The target is an O-methyltransferase from Bacillota: MITLDKLEDYALRHDIPIMQKEGITYLINELNKHQAHSVLEIGSAIGYSGMMMALNTKGLLVESIERDDLRYQQALDNIHKYHLTDRIHLIHADALEYDKRLLKFAPYDCLFIDGAKAQYRKFFEKYIDLLKEDGFVLADNLDFHGMIFDIEHIKNRNTRALVRKIKKFKDWIFNHDEYQAHYIELGDGLCLITRKDRK

The starting binder is a nanobody, numbered sequentially along its chain: EVQLVESGGGLVQAGGSLRLSCAASGRTSSIVLMGWFRQAPGKERTFVARILASDGSTYYADSVKGRFTISRDNAKNTVYLQMNSLKPEDTAIYYCAALVLLSPNVWYEYWGQGTQVTVSS

The two are predicted to dock like this:
């Protein structure tokens, strides 16, 4: 597996949250198992996950949406530096406001949700119709550093409200009529979501 | 600039076959992928098939898997759509498209004029 050690060190030094190694390894393995050709990423940060996916999945095209001005520019610079400008289309937008008809790599094998945690259901509902029938969704950071397991004792009011929204998303997706969810006990918790089998 | 010219459309009976061609000209070295979309009367344009320029990887809409084959002539910047076991629901205008990287992070779609495919019962 090709690694981005310098970028990982940069993220650590600047307290930039990037996907944990176990999590990105799981995602890359799923992409290769599906022989994936395109992925939509919600939340680019500095480009780490998008570049890791492109470097480790032959022929994969990544479309990635980042709202934050600084993170967008850092991701753009990194994609250029690592010679991935023909593999990654980086979009500077709020994913909930973006006109999804402008997306260029649909339909997708994978929808990777790593943006604002409070909005995971909205991201899912907006973009799910661009996922191939045999495609998968991966949502990251569902354990929220363990806080999901004892919400009532979280002291910070804003943190407690955010963790409640994460729990609500988990409850909702695990009870979904059309999709099945599988919890992956790696990193900070992953959720693999696929269309339910018909008999 | 990239220009796309489709050919090969026509009228065919159900169960029959047809081969579409799309020739690309101009700045073709910047093409990242080529593909086919179709638009039935009164409906939105939908994806059919695509092929990546880099390694020839292909992808198909579920509705055409196993019946349609996209391929590429390496020397001519031409893609083909071989359509077998045609059904009346395949009736549509078929558009060729090319996705082009014009400069870093500047992506543009070029479209052909469309070619009519009509499948009779």
């Amino acid at each position: 597996m090709i690694t981005l050690d310098k970028l990982e060190d940069y993220a650590l030094r600047h307290d930039i949250p990037i996907m944990q190694k176990e999590g990105i390894t799981y995602l890359i393995n799923e992409l290769n198992k599906h022989q994936a050709h395109s992925v939509l990423e919600i939340g680019s940060a500095i480009g780490y996950s998008g570049m890791m996916m492109a470097l480790n999945t032959k022929g994969l095209l990544v479309e990635s949406i980042e709202r934050d001005d600084l993170r967008y520019q850092q991701a753009l610079d990194n994609i250029h530096k690592y010679h991935l400008t023909d593999r990654i289309h980086l979009i500077h937008a709020d994913a909930l406001e973006y006109d999804k008809r402008l997306l260029k790599f649909a339909p997708y094998d994978c929808l990777f949700i790593d943006g604002a945690k409070a909005q995971y259901r909205k991201f899912f509902e907006k973009y799910i119709d661009l996922l191939k029938e045999d495609g998968f969704v991966l949502a990251d950071n569902l354990d929220f550093h363990g806080m999901i397991f004892d919400i009532e004792h979280i002291k910070n009011r804003n943190t407690r409200a955010l963790v409640r929204k994460i729990k609500k998303f988990k409850d909702w997706i695990f009870n979904h009529d059309e999709y099945q969810a599988h919890y992956i006990e790696l990193g900070d918790g992953l959720c693999l979501i696929t269309r339910k089998d018909r008999k | 600039e990239v220009q796309l010219v489709e050919s090969g459309g026509g009228l065919v009976q159900a169960g029959g076959s047809l081969r579409l061609s799309c020739a690309a000209s101009g700045r073709t070295s910047s093409i990242v992928l080529m593909g086919w979309f179709r638009q039935a009367p009164g409906k939105e344009r939908t994806f059919v098939a695509r092929i990546l320029a880099s390694d020839g990887s292909t992808y198909y809409a579920d509705s055409v898997k196993g019946r349609f084959t996209i391929s590429r002539d390496n020397a001519k910047n031409t893609v083909y759509l071989q359509m077998n076991s045609l059904k009346p629901e395949d009736t549509a205008i078929y558009y060729c498209a090319a996705l082009v990287l014009l400069s870093p992070n500047v992506w543009y779609e070029y479209w052909g004029q469309g070619t009519q495919v009509t499948v009779s019962s």

All structures and binding outcomes here are computed predictions, not measurements.

Problem: Would the binder mutation Leu52Tyr be expected to help or hurt the interaction?

Solution: Hurt, and badly. Leu52, in CDR2, has no steady target contact, yet with tyrosine there the binder cannot be placed reliably. Lost contacts do not explain this; perhaps the rigid ring is too bulky.

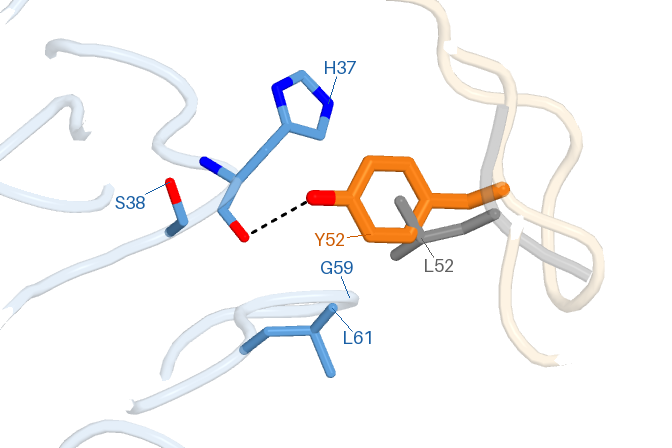
Leu52Tyr near target His37, Ser38 and Leu61, with the old side chain gray, the new one orange and target residues blue. Here and below, any dashes link polar atoms that lie close in one sampled model; a bond that most other predictions lack is treated as absent in the text.

Problem: Is there any binding benefit from Leu101His in CDR3?

Solution: None; it is a predicted liability. Leu101 rests against target Asp86, whereas histidine meets Thr85 and the binder shifts. New contacts form with target Asp86, His37 and Leu61, but binder Phe47 leaves target Pro107, and binder Arg50 loses its hydrogen bonds to Ser38 and the Phe105 backbone. The rearrangement may cost more than the histidine itself.

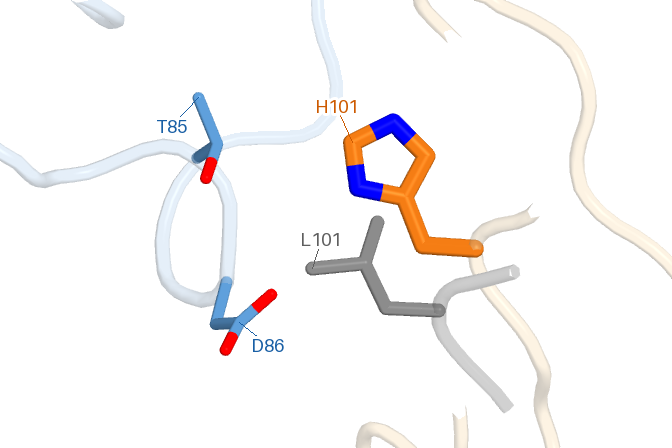
Leu101His beside target Thr85 and Asp86.

Problem: Classify the Trp107His candidate as affinity-enhancing, affinity-reducing or neutral.

Solution: Strongly affinity-reducing, by prediction. Trp107 in CDR3 lies against target Asp86, His89, Lys104 and Phe105, and histidine leaves no convincing complex. Its smaller, more polar ring probably cannot cover that patch.

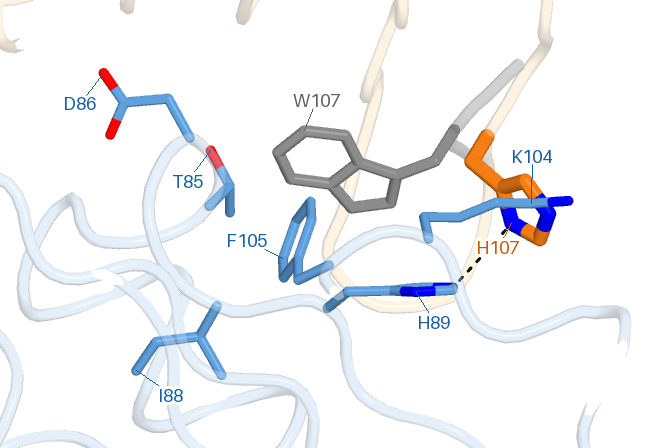
Trp107His among target Asp86, His89, Lys104 and Phe105.

Problem: Weaker or stronger: the binder with Tyr59Leu and Leu99Pro?

Solution: Much weaker, as modelled. In the parent, Tyr59 in CDR2 touches target Pro107 and Lys132, while Leu99 in CDR3 touches Lys104 and Phe105. The candidate has no dependable pose. Losing an aromatic face or constraining the loop with proline could each be responsible.

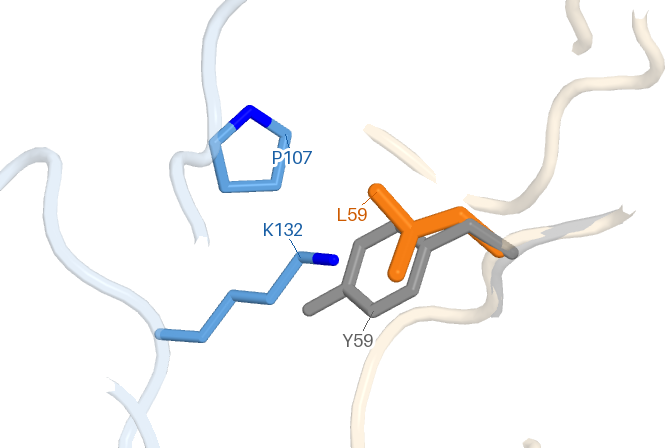
Tyr59Leu, overlaid on the parent's pose, with target Pro107 and Lys132.

Problem: True or false: Arg50Gly weakens predicted binding.

Solution: True, and greatly. Arg50 in CDR2 hydrogen-bonds to target Ser38 and the Phe105 backbone. Glycine has no side chain to supply these bonds, and the binder's placement becomes uncertain. Arginine's bonds apparently outweigh any repulsion from nearby target Lys132.

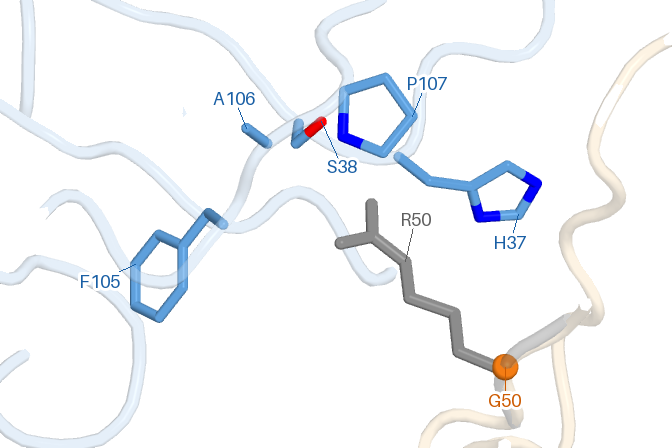
Arg50Gly, overlaid on the parent's pose, with target Ser38, Phe105, Ala106 and Pro107.

Problem: After Ser57Tyr, does the binder attach better than before?

Solution: Yes, it is predicted to attach better. Both side chains at this CDR2 position touch target His37, but tyrosine also reaches Lys132 with a hydrogen bond. The extra reach and broad ring plausibly both help. This candidate becomes the parent.

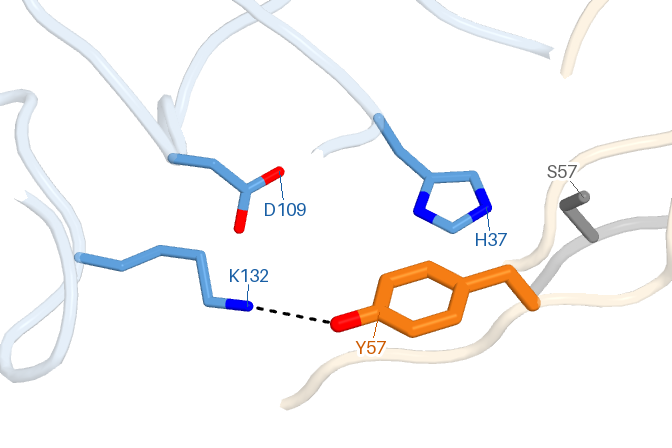
Ser57Tyr with target His37, Asp109 and Lys132.

Problem: Would Leu52Met together with Glu109Thr help or hurt?

Solution: Help, by a large predicted margin. In this parent Leu52 touches target His37; methionine keeps that contact and adds Leu61, perhaps because its flexible, unbranched chain can follow the surface. In CDR3, Glu109 gives up a salt bridge to target Lys104, which threonine only grazes. Binder Tyr57 also loses its bond to Lys132. Neither mutation can be credited alone, and both are carried forward.

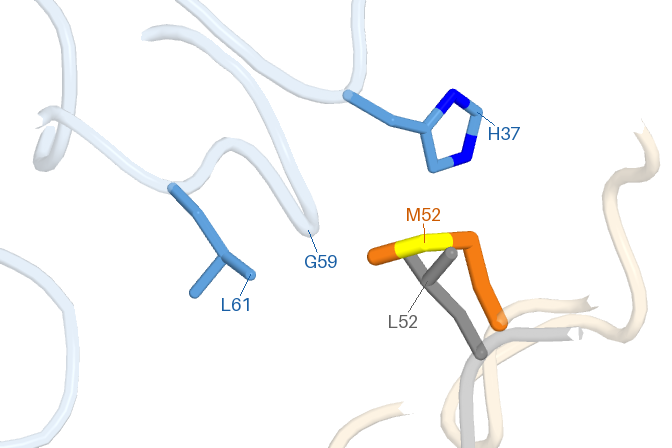
Leu52Met with target His37, Gly59 and Leu61.

Problem: Does pairing Arg50Asn with Tyr57Lys bring any binding benefit?

Solution: None; the pair is a severe predicted liability. The parent's Arg50 bonds to target Ser38 and the backbone of Phe105, Ala106 and Pro107, while Tyr57 leans on target His37. The candidate finds no clear pose. Asparagine is probably too short for that network, and lysine lacks a ring, but their effects cannot be separated.

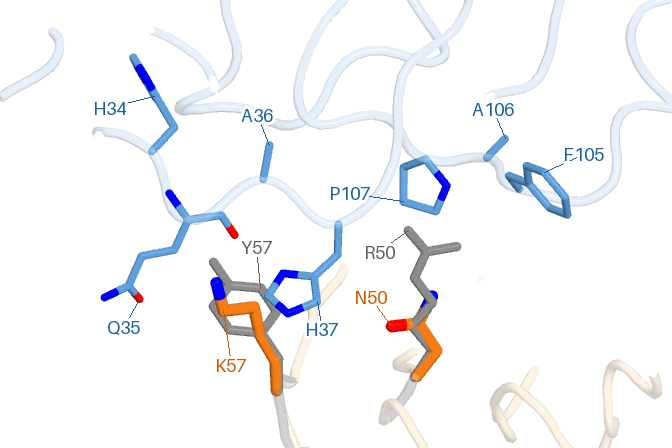
Arg50Asn and Tyr57Lys, overlaid on the parent's pose, with target His37, Phe105, Ala106 and Pro107.

Problem: Is the candidate with Tyr57Ser and Tyr108Glu affinity-enhancing, affinity-reducing or neutral?

Solution: Sharply affinity-reducing, as computed. The binder adopts a different pose, with Ser57 making no steady contact where tyrosine meets target His37. Position 108 in CDR3, previously without a steady partner, forms a salt bridge to target Arg67 but lies near the like-charged Asp68. A new salt bridge need not mean a better interface.

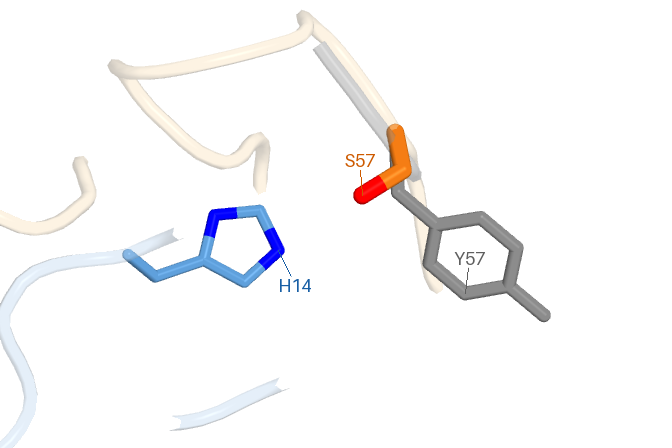
Tyr57Ser near target His14, with the parent overlaid on the candidate's pose.

Problem: Is the binder weaker or stronger with Tyr59Leu and Trp107Leu?

Solution: Far weaker, in the prediction. The binder moves to another surface. Position 59 trades target Pro107 and Lys132 for a faint brush with Gly146 and Asp150, and position 107 trades Asp86, His89 and Phe105 for Phe144 and Leu162. Hydrophobicity alone seems unable to replace the two aromatic rings.

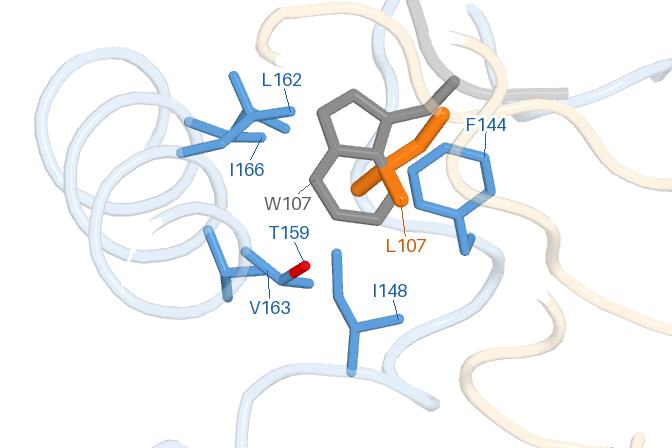
Trp107Leu near target Phe144 and Leu162, with the parent overlaid on the candidate's pose.

Problem: True or false: Tyr57His makes a weaker binder.

Solution: True, it is predicted to be much weaker. Both rings sit against target His37, so the contacts do not explain the drop. Tyrosine's greater size may matter.

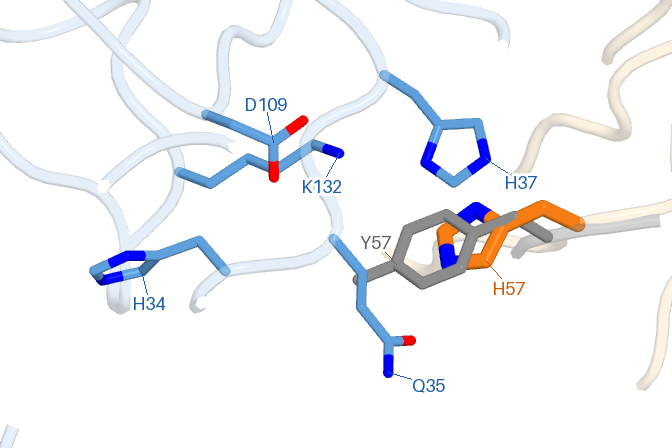
Tyr57His with target His34, His37 and Lys132.

Problem: With Arg50Asn and Asp55Gln, does the binder hold the target better?

Solution: No, it is expected to hold far less well. The mutations remove the arginine that bonds to target Ser38 and the Phe105 to Pro107 backbone, along with the CDR2 aspartate that touches and hydrogen-bonds to target His37. No reliable complex emerges. Losing Arg50 fits the earlier results, though Gln55 may contribute.

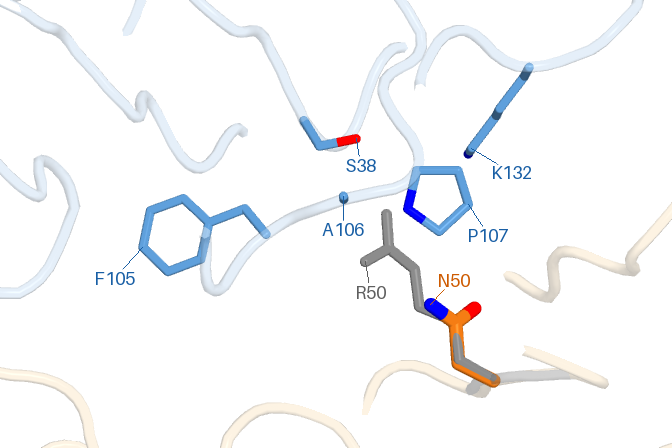
Arg50Asn, overlaid on the parent's pose, with target Ser38, Phe105, Pro107 and Lys132.

Problem: Would Leu101His help or hurt the present parent, which carries Met52, Tyr57 and Thr109?

Solution: Neither, really; predicted binding is about the same. Histidine preserves leucine's contact with target Asp86 and adds a hydrogen bond to the Thr85 backbone, which may merely repay the cost of burying a polar ring. The parent stays unchanged. Since the same mutation hurts the starting binder, its effect evidently depends on context.

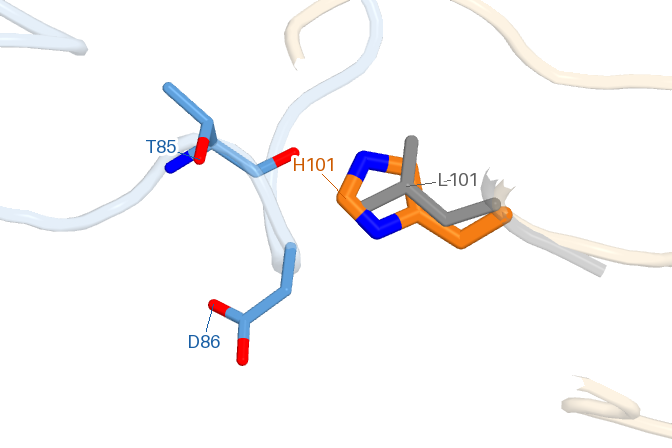
Leu101His with target Thr85 and Asp86.

Problem: Any binding benefit from combining Leu99Val with Leu101His?

Solution: Yes, a predicted benefit. Valine touches target Lys104 and Phe105 as leucine does, and His101 again engages Thr85 and Asp86. Binder Asn105 loses its packing against target Leu90. Because Leu101His alone is neutral in this parent, the gain points to valine, alone or in concert with histidine, although the contacts do not show why. Both mutations are kept.

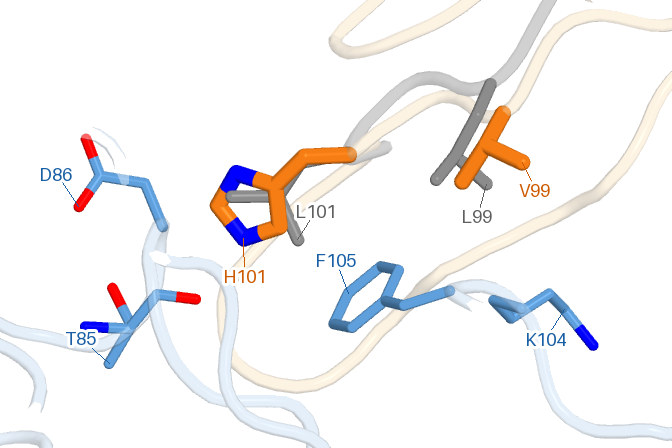
Leu99Val and Leu101His with target Thr85, Asp86, Lys104 and Phe105.

Problem: Classify Arg50Met plus Trp107Tyr as affinity-enhancing, affinity-reducing or neutral.

Solution: Heavily affinity-reducing, as modelled, with no trustworthy pose. Methionine cannot donate arginine's hydrogen bonds to target Ser38 and the nearby loop backbone. Tyrosine offers less surface than tryptophan to target Asp86, His89, Lys104 and Phe105. Either loss could be enough.

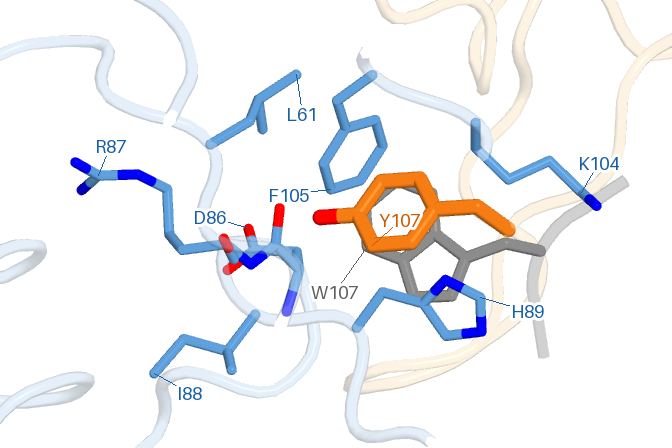
Trp107Tyr, overlaid on the parent's pose, with target Asp86, His89, Lys104 and Phe105.

The best design, predicted to bind far better than the start, carries Leu52Met, Ser57Tyr, Leu99Val, Leu101His and Glu109Thr: EVQLVESGGGLVQAGGSLRLSCAASGRTSSIVLMGWFRQAPGKERTFVARIMASDGYTYYADSVKGRFTISRDNAKNTVYLQMNSLKPEDTAIYYCAAVVHLSPNVWYTYWGQGTQVTVSS

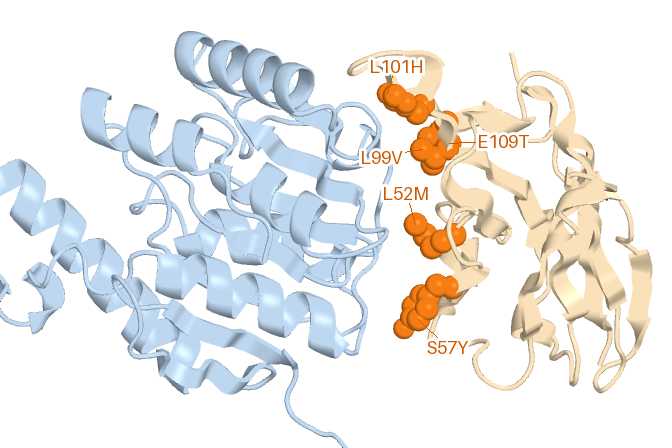
The final complex, with the target pale blue, the binder pale orange and the mutated side chains as orange spheres.

The predictions favor a binder with two anchors: Arg50, a long hydrogen-bond donor for target Ser38 and the Phe105 to Pro107 backbone, and Trp107, a broad aromatic spanning target Asp86, His89, Lys104 and Phe105. Every candidate replacing either fares far worse, although only Arg50Gly and Trp107His are tested alone.

Around target His37, they favor tyrosine at binder position 57 and flexible methionine at 52, the latter together with Thr109, so the salt bridge to target Lys104 appears dispensable. In CDR3 they favor compact, hydrophobic Val99 paired with hydrogen-bonding His101. They argue against tyrosine at 52 and histidine at 57 and, on the evidence of paired mutations only, against proline at 99, glutamate at 108, and replacing the binder's Asp55 or Tyr59.